The binder covers a surface of the YkgJ family cysteine cluster protein from Candidatus Methanosuratincola where helices, strands and loops present aliphatic and aromatic side chains, interspersed with charged groups. The binder is a nanobody with three variable loops, CDR1, CDR2 and CDR3. All structures and binding changes described here are computed predictions, not experimental observations.

Target sequence: MAELKFLTHSTKFKCMRCTRCCSLDVMLSSMEIRRLGASADRGWRTTKKSFRGGRLVCSLLDGDACTIYKERPMLCRVFPFIAIPESEFLETGFQVDPEAIRVSAPDNETYVIIYDTECPGIGEGDPPDPKELLDLTIRHLREMSETEPAGK

Starting nanobody sequence: QVQLVESGGGSVQAGGSLRLSCAASGNELRRVTTGWFRQAPGKEREGVAALLPIGGRRYYADSVKGRFTVSLDNAKNTVYLQMNSLKPEDTALYYCAANKNIIPFFGPSADYYDYWGQGTQVTVSA

The predicted pose of the binder on its target:
């Protein structure tokens, strides 16, 4: 069973632009689907993939560079991190690291932030801003909820 | 090692309902992403729904939104796909899949999943 890793005050991150995460499915809001146009997969509401160099990768990758890096979907901008309500997290039975940063949202929900340890940017650069990561996550979840059919 | 066994498939008339089950052993499904996929004859396998761990976020293909619901019974370690308002185009072999990683960031791409069941047939007649 893999252990979860939590954002702490000692966590460092810098995107190394390795494009490893560009092979992952990235869920898109309705606004992002419209903005990406033909580069979105409307059936799955994810970034569209194309086969390149033996890999199935995001169609917006040109060479080793994302053609829209500064305008990436919200989930691409938080990667390798994601914020999860602590209450929902505890229901899974995983222990929360005592050193985990907890961030309060305006609705009195407290969040913790987990991350993908296989991202080569982990350990590089500076500590990420937990509030920025939370704000992006919450905005994404809200926009997904407003565009989802009933019965989520 | 995760073992997945699907059940609940069968034949039904258009407009009907079926509930598919995916029972797991070897790992707790609440700790991993589970997905439902389907493959119709002569077509590529396509994703239908995913249930992410941690928070239980649910994702659906546009073709099934509002008709299909994925859920988890943690006590039985079983994921369900409730399929309502079935259409002939829903006819396919349905698969349950799981990812061994607990990264809740990602949706139902087949390339993301490490473990697969053997499938259960769903046939919807007009």
């Amino acid at each position: 069973m893999a252990e979860l890793k939590f954002l702490t005050h000692s966590t460092k991150f810098k995107c190394m632009r390795c494009t490893r995460c560009c092979s992952l499915d990235v869920m898109l809001s309705s606004m992002e689907i419209r903005r990406l146009g033909a580069s979105a997969d409307r059936g799955w509401r994810t970034t569209k993939k194309s086969f390149r160099g033996g890999r199935l990768v995001c169609s917006l990758l040109d060479g080793d560079a994302c053609t829209i890096y500064k305008e990436r979907p919200m989930l691409c901008r938080v990667f390798p991190f994601i914020a999860i309500p602590e209450s929902e997290f505890l229901e899974t039975g995983f222990q929360v690291d005592p050193e985990a940063i907890r961030v309060s949202a305006p609705d009195n929900e407290t969040y913790v932030i987990i991350y993908d340890t296989e991202c080569p940017g982990i350990g590089e650069g500076d500590p990420p801003d937990p509030k920025e990561l939370l704000d992006l996550t919450i905005r994404h979840l809200r926009e997904m909820s407003e565009t989802e059919p009933a019965g989520k | 090692q995760v073992q997945l066994v699907e059940s609940g498939g069968g034949s039904v008339q258009a407009g009907g309902s079926l509930r598919l089950s995916c029972a797991a052993s070897g790992n707790e499904l609440r700790r991993v992403t589970t997905g439902w996929f389907r493959q119709a004859p002569g077509k590529e396998r396509e994703g239908v729904a995913a249930l992410l761990p941690i928070g239980g976020r649910r994702y659906y293909a546009d073709s099934v939104k509002g008709r299909f619901t994925v859920s988890l019974d943690n006590a039985k370690n079983t994921v369900y796909l409730q399929m309502n308002s079935l259409k002939p185009e829903d006819t396919a072999l349905y698969y349950c899949a799981a990812n061994k990683n607990i990264i809740p960031f990602f949706g139902p791409s087949a390339d993301y999943y490490d473990y697969w069941g053997q499938g259960t047939q769903v046939t919807v007649s007009a």

Residues are numbered sequentially along each chain, not by an antibody scheme. Each mutant is made from and compared with the current lead, initially the starting nanobody, which has no reliably modelled position on the target. Mutations carry forward only when a mutant takes the lead.

## Mutant 1

Once the mutations arginine 30 to serine and isoleucine 102 to leucine are in the sequence, affinity is predicted to be about unchanged. They remove a positive charge from CDR1 and shift a side-chain branch in CDR3. Neither design docks convincingly, so contacts cannot be compared, and the starting nanobody remains the current lead.

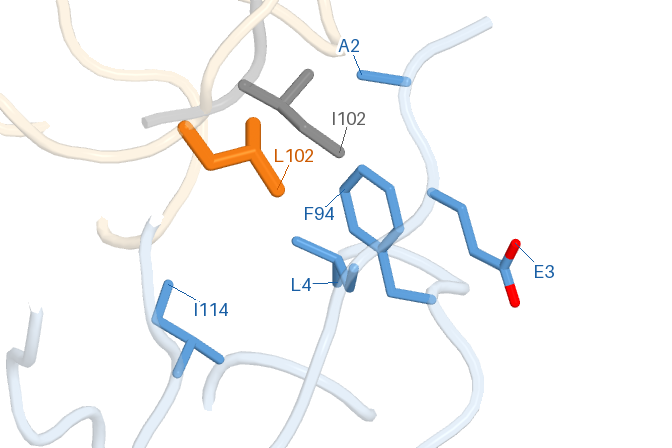
Isoleucine 102 to leucine is shown near target Leu4, Phe94 and Ile114, with the old side chain gray, the new one orange and target residues blue. Throughout, dashed lines are the polar contacts of just the one model drawn; only those that persist from model to model count as bonds in the text.

## Mutant 2

Consider glycine 55 to aspartate, arginine 57 to histidine and isoleucine 102 to leucine. Relative to the current lead, predicted affinity is lowered. CDR2 becomes more negative and loses a flexible glycine, but without a dependable complex the cause of the decline is unknown.

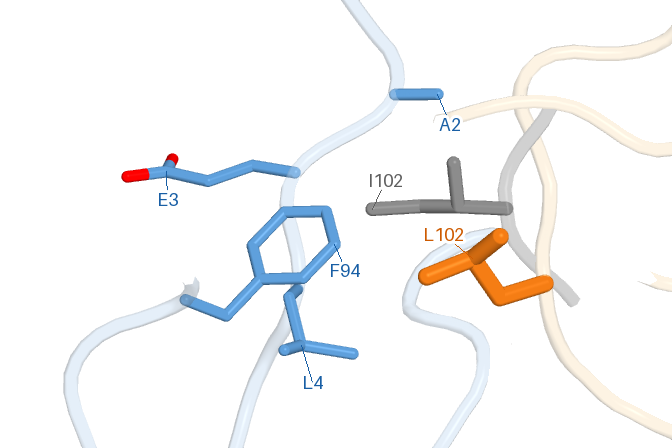
Isoleucine 102 to leucine appears with target Ala2, Glu3, Leu4 and Phe94.

## Mutant 3

With isoleucine 54 to arginine and glycine 55 to alanine, the computed affinity falls. A charge replaces a hydrophobic side chain in CDR2, and the neighbouring backbone loses some freedom. Placement on the target remains uncertain, so no contact accounts for the result.

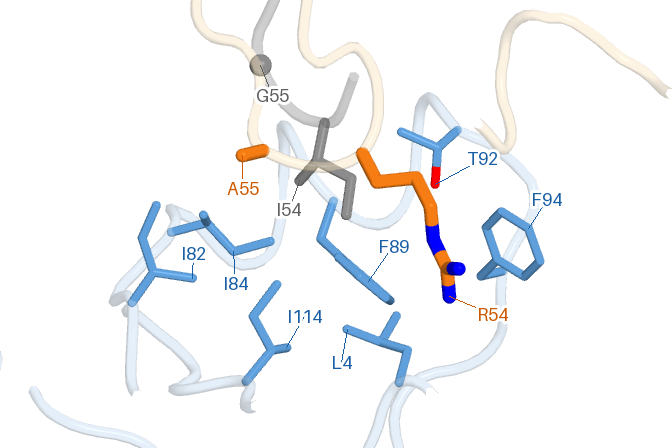
Isoleucine 54 to arginine and glycine 55 to alanine appear with target Ile82, Ile84, Phe89 and Phe94.

## Mutant 4

Once arginine 57 to methionine, isoleucine 103 to tyrosine and glycine 107 to arginine are introduced, affinity is expected to be lower. CDR2 loses a positive charge, while CDR3 gains one along with considerable bulk. Again, there is no trustworthy interface to interpret.

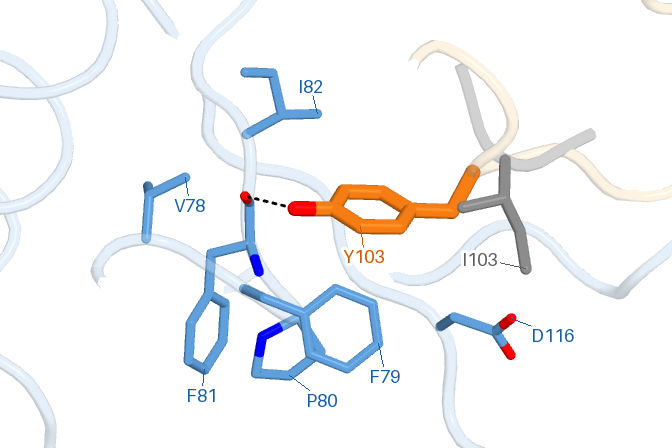
Isoleucine 103 to tyrosine appears with target Phe79, Pro80, Phe81 and Asp116.

## Mutant 5

Consider isoleucine 103 to leucine and phenylalanine 105 to tryptophan, both in CDR3. Relative to the current lead, predicted affinity is greatly raised, and this mutant takes the lead. The nanobody now adopts a well-defined position. Its Leu103 rests against target Ile114 and Asp116, while its Trp105 nestles among target Leu24, Leu75, Phe79, Pro80 and Phe81. Trp105 also forms a main-chain hydrogen bond with the backbone of target Asp25, and its side chain bonds to the backbone of target Leu75.

Tryptophan offers a broader ring than phenylalanine and an NH donor that phenylalanine lacks, which plausibly suits a hydrophobic site containing an available carbonyl. The mutations arrive together, however, so neither can take sole credit.

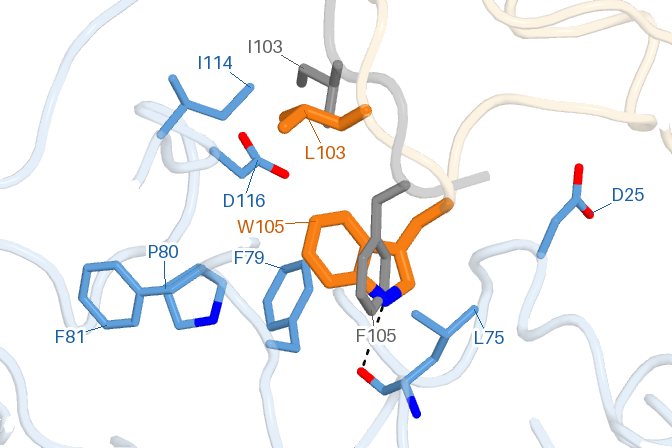
Phenylalanine 105 to tryptophan and isoleucine 103 to leucine appear with target Asp25, Leu75, Phe79, Phe81, Ile114 and Asp116.

## Mutant 6

With valine 32 to leucine and tyrosine 112 to glutamate, modelled affinity stays about where it was, and the current lead is kept. Binder position 32, in CDR1, makes no persistent contact in either form. In CDR3, Tyr112 lies against target Leu24, whereas the glutamate finds no stable partner, suggesting that this contact is dispensable.

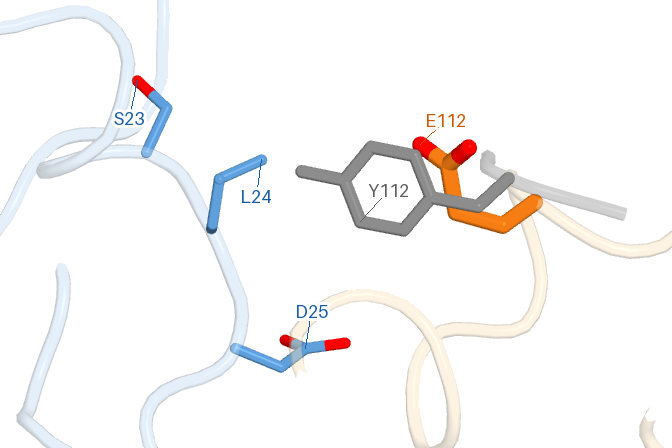
Tyrosine 112 to glutamate appears with target Ser23, Leu24 and Asp25.

## Mutant 7

Once isoleucine 54 to tryptophan, glycine 56 to phenylalanine and arginine 57 to lysine are in CDR2, affinity is predicted to be much lower. In the current lead, Ile54 fits against target Ile84, Glu88 and Phe89, Gly56 grazes target Lys152, and Arg57 leans on target Leu141. The mutant no longer docks reliably. Tryptophan may be too large for the space isoleucine occupies, although the other mutations could also contribute.

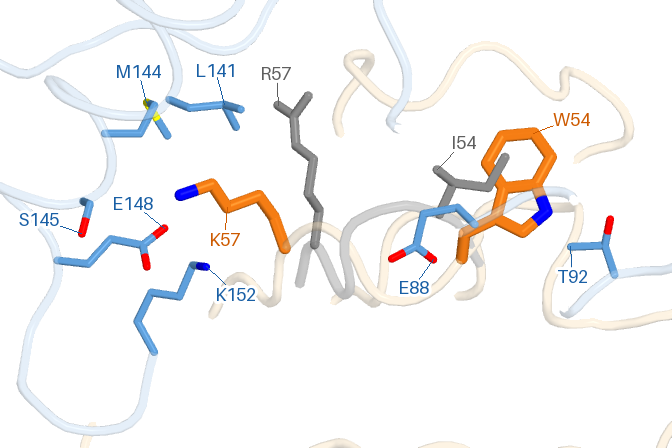
Isoleucine 54 to tryptophan and arginine 57 to lysine appear with target Glu88, Thr92, Leu141 and Met144.

## Mutant 8

Consider arginine 30 to phenylalanine, isoleucine 54 to glutamine and glycine 55 to leucine. Computed affinity is sharply lowered relative to the current lead. Beforehand, binder Arg30 touches target Thr92 and hydrogen-bonds to the backbone of target Glu91, and the binder's Gly55 backbone bonds to target Glu88. Afterwards, no clear binding mode remains. Phenylalanine cannot supply arginine's hydrogen bond, and glutamine brings a polar amide to the patch around target Ile84 and Phe89; either could matter, as could the bulk at binder position 55.

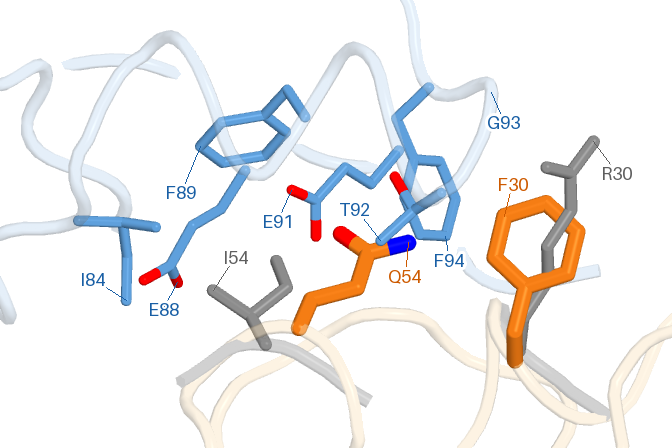
Isoleucine 54 to glutamine and arginine 30 to phenylalanine are overlaid on the earlier design's pose, with target Ile84, Phe89, Glu91 and Thr92.

## Mutant 9

With tyrosine 59 to isoleucine, lysine 100 to tyrosine and proline 104 to asparagine, predicted affinity falls steeply. The original binder residues lie against target Met27, Met1 and Ile82, respectively, and the mutant's placement is uncertain. Losing an aromatic face in CDR2 or a rigid, nonpolar ring in CDR3 may be responsible, but the effects cannot be separated.

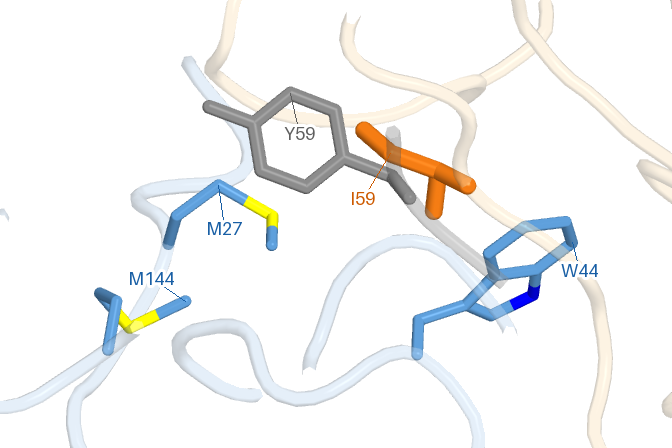
Tyrosine 59 to isoleucine appears with target Met27, Trp44 and Met144.

## Mutant 10

Once glycine 55 to methionine, phenylalanine 106 to threonine and glycine 107 to tyrosine are in place, affinity is expected to be far lower. In the current lead, Gly55 bonds through its backbone to target Glu88, Phe106 covers target Leu24, and Gly107 brushes target Asp25. The mutant lacks a settled orientation. Threonine offers less nonpolar surface than phenylalanine, and the replaced glycines might alter the shapes of both loops.

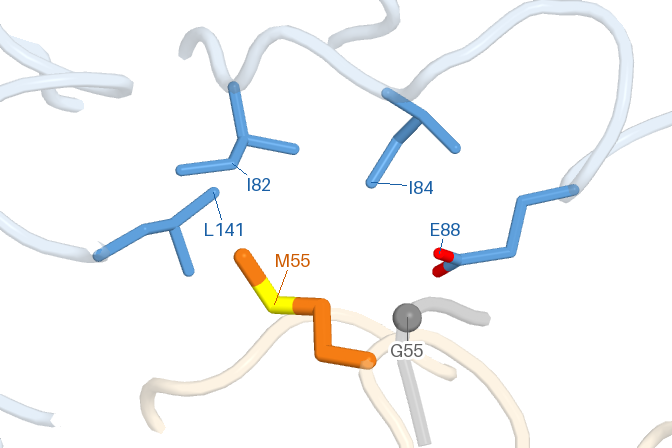
Glycine 55 to methionine appears with target Ile82, Ile84, Glu88 and Leu141.

## Mutant 11

Consider glutamate 28 to tyrosine, arginine 30 to lysine and glycine 107 to asparagine. Against the current lead, modelled affinity is greatly lowered, and the complex becomes poorly defined. Binder Glu28 has no lasting contact to lose, and Gly107 only skims target Asp25. Lysine keeps the charge of binder Arg30 but may not reproduce its interactions with target Glu91 and Thr92. The contacts do not establish why the loss is so large.

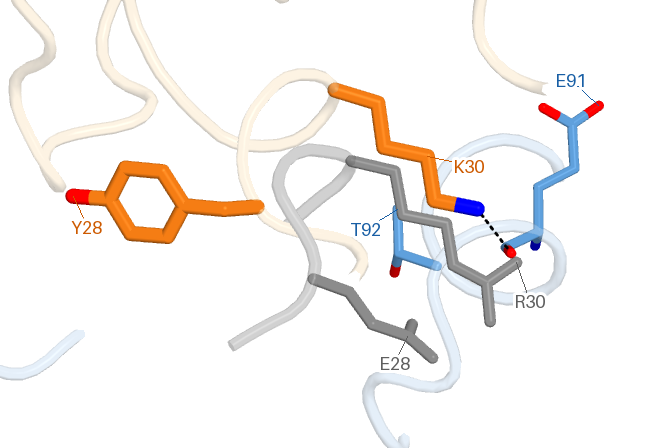
Arginine 30 to lysine and glutamate 28 to tyrosine appear with target Glu91 and Thr92.

## Mutant 12

With lysine 100 to glutamate, tryptophan 105 to phenylalanine and proline 108 to glycine, computed affinity falls sharply. In the current lead, Lys100 meets target Met1, Trp105 occupies its hydrophobic site, and Pro108 sits against target Asp25 and Trp44. The mutant cannot be placed with confidence. Phenylalanine cannot donate the hydrogen bond to target Leu75, and the result agrees with mutant 5 in suggesting a preference for tryptophan, though neither isolates it.

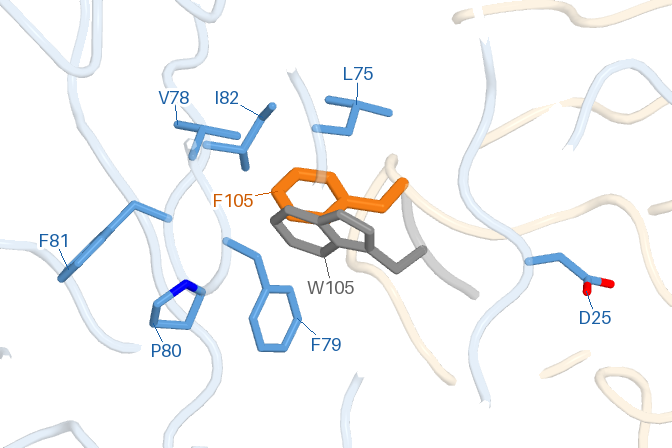
Tryptophan 105 to phenylalanine appears with target Asp25, Leu75, Phe79, Pro80 and Phe81.

## Mutant 13

Once isoleucine 54 to leucine, glycine 56 to tyrosine and arginine 57 to tryptophan are in the sequence, affinity is predicted to be higher, and this mutant becomes the current lead. Binder Leu54 keeps the contacts with target Ile84, Glu88 and Phe89 and adds Thr92. Where glycine only grazes target Lys152, binder Tyr56 lies on target Glu88 and hydrogen-bonds to Glu91. Binder Trp57 retains target Leu141 and also reaches Leu75, Ile82 and His140, a largely nonpolar patch that probably suits an indole better than a charged group.

Elsewhere, the binder's Pro108 backbone gains a hydrogen bond to target Trp44. Binder Gly55, Asp62 and Tyr112 lose their interactions with target Glu88, Gly43 and Leu24, respectively, a cost that the broader CDR2 packing appears to outweigh.

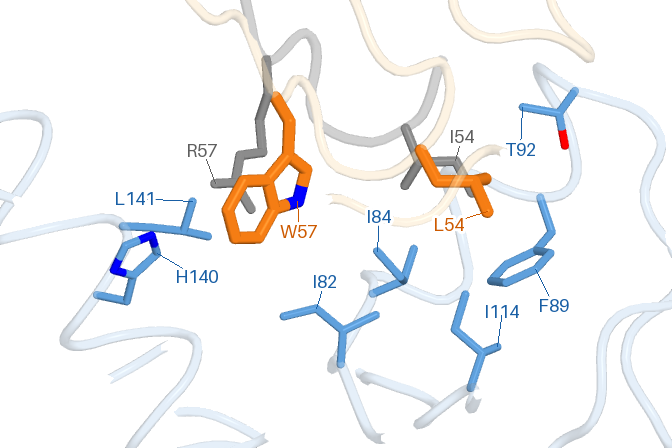
Isoleucine 54 to leucine and arginine 57 to tryptophan appear with target Ile82, Ile84, Phe89, His140 and Leu141.

## Mutant 14

Consider asparagine 27 to serine, proline 53 to arginine and tyrosine 56 to asparagine. Relative to the current lead, predicted affinity is strongly lowered. Binder position 27 has no steady contact before or after. Binder Pro53 lightly touches target Glu88 and Thr92, whereas arginine forms a salt bridge with target Glu91. Binder Asn56 trades the tyrosine's contacts for a backbone hydrogen bond to target Glu88. Meanwhile, binder Leu54 withdraws from target Glu88 and Thr92, and binder Leu103 from target Ile114. The new salt bridge apparently cannot compensate for the looser packing.

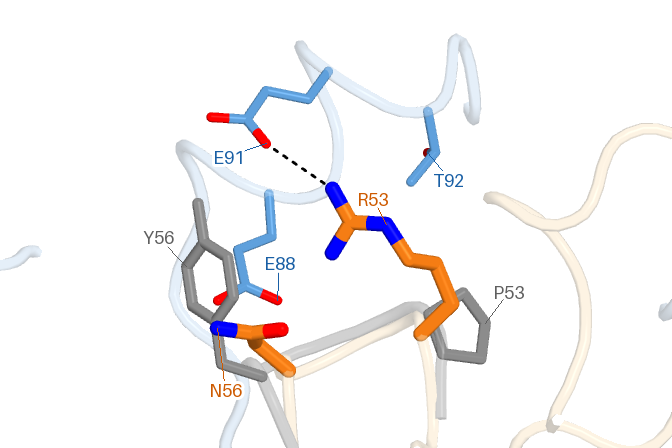
Proline 53 to arginine and tyrosine 56 to asparagine appear with target Glu88, Glu91 and Thr92.

## Mutant 15

With isoleucine 102 to leucine and aspartate 111 to glutamate, modelled affinity falls steeply. Binder Ile102 spans target Leu4 and Phe94, but leucine keeps only Leu4. Binder Glu111 just reaches target Leu56, where aspartate has no regular partner. Binder Arg30 and Arg31 lose hydrogen bonds to the target backbone at Glu91 and Thr92, and binder Leu54 leaves target Glu88. New contacts from binder Tyr56, Ala61 and Ser109 to target Pro85, Trp44 and Asp25, respectively, do not make up the difference.

Isoleucine's branching may matter once the interface is organised, which would fit the neutral result in the poorly docked mutant 1, but the glutamate's role remains unresolved.

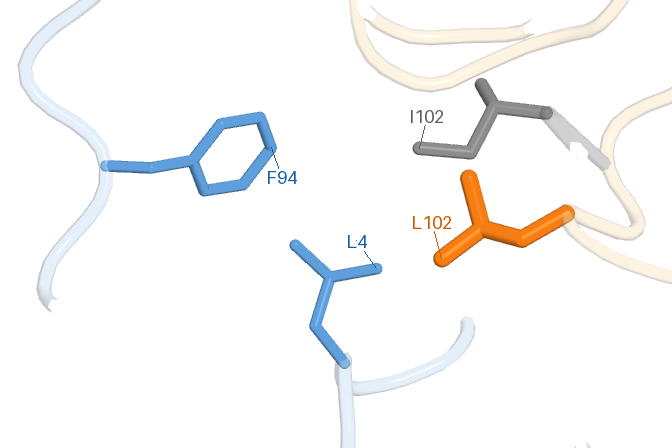
Isoleucine 102 to leucine appears with target Leu4 and Phe94.

## Mutant 16

Once glutamate 28 to threonine, glycine 107 to leucine and proline 108 to glycine are introduced, affinity is predicted to be higher, and this mutant becomes the current lead. Binder Thr28 grazes target Thr92, whereas glutamate makes no stable contact. Binder Leu107, replacing an unengaged glycine, rests on target Met27 and hydrogen-bonds through its backbone to target Asp25. Binder Gly108 gives up proline's packing against target Asp25, Met27 and Trp44, but keeps the backbone bond to Trp44 and adds one to Asp25. Unlike proline, glycine has a backbone NH, which may help the loop engage this aspartate.

Binder Arg30 switches from target Glu91 to Glu88, forming a salt bridge and a bond to its backbone, and binder Arg31 settles against target Thr92. Packing is lost between binder Leu54 and target Thr92, and between binder Trp105 and target Leu75. The gain belongs to the combination.

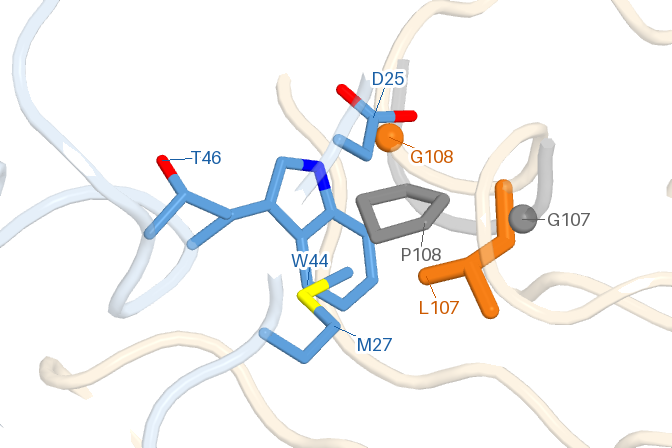
Proline 108 to glycine and glycine 107 to leucine appear with target Asp25, Met27, Trp44 and Thr46.

## Mutant 17

Consider proline 104 to asparagine and glycine 108 to alanine. Relative to the current lead, computed affinity is greatly lowered. Beforehand, binder Pro104 contacts target Leu75 and Ile82, and binder Gly108 bonds to target Asp25 and Trp44; afterwards, no reliable arrangement emerges. The same asparagine occurs in mutant 9, which casts suspicion on the loss of proline, although alanine's methyl group could also disturb the loop.

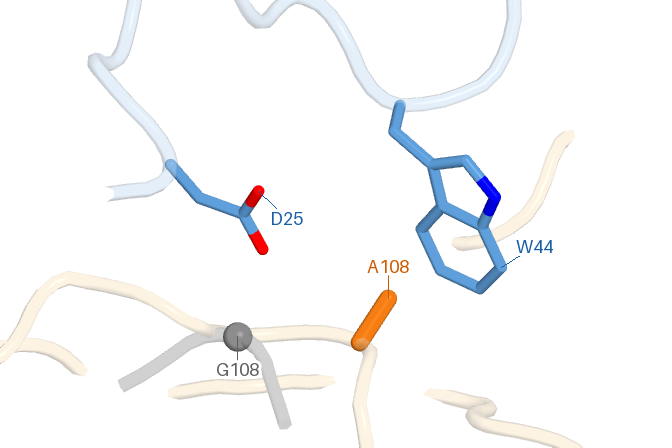
Glycine 108 to alanine appears with target Asp25 and Trp44.

## What the target wants

The best design is mutant 16, which also carries the mutations of mutants 5 and 13. Its interface is confidently modelled, and its predicted affinity is far above that of the starting nanobody.

Final sequence: QVQLVESGGGSVQAGGSLRLSCAASGNTLRRVTTGWFRQAPGKEREGVAALLPLGYWRYYADSVKGRFTVSLDNAKNTVYLQMNSLKPEDTALYYCAANKNILPWFLGSADYYDYWGQGTQVTVSA

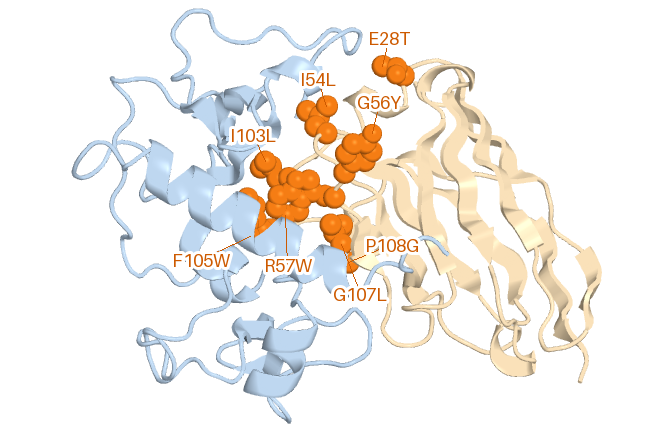
The final complex shows the target in pale blue and the binder in pale orange, with side chains that differ from the start as orange spheres.

The predictions favor a hydrophobic CDR3 centred on Trp105, whose ring meets target Leu24 and Phe79 to Phe81 while donating a hydrogen bond to the backbone of target Leu75. Around it, they favor branched aliphatic residues at binder positions 102, 103 and 107, proline at 104, phenylalanine at 106, and a glycine at 108 whose backbone engages target Asp25 and Trp44.

In CDR2, the preferred pattern is a medium-sized aliphatic residue at 54 facing target Ile84 and Phe89, glycine at 55, and aromatic Trp57 and Tyr59 against the target helix bearing His140. Polar support comes from binder Arg30 and Arg31, around target Glu88 to Phe94. In the framework, binder Asp62 forms salt bridges with target Arg42 and Arg45, although no mutant tests their value.

The predictions disfavor combinations that put polar or very large residues at binder position 54, replace Pro53, Gly55 or Pro104, or shrink Trp105. Even conservative exchanges at binder Arg30 and Ile102 accompany large predicted losses once the interface is defined. Because every mutant carries several mutations, these preferences at individual positions remain inferences.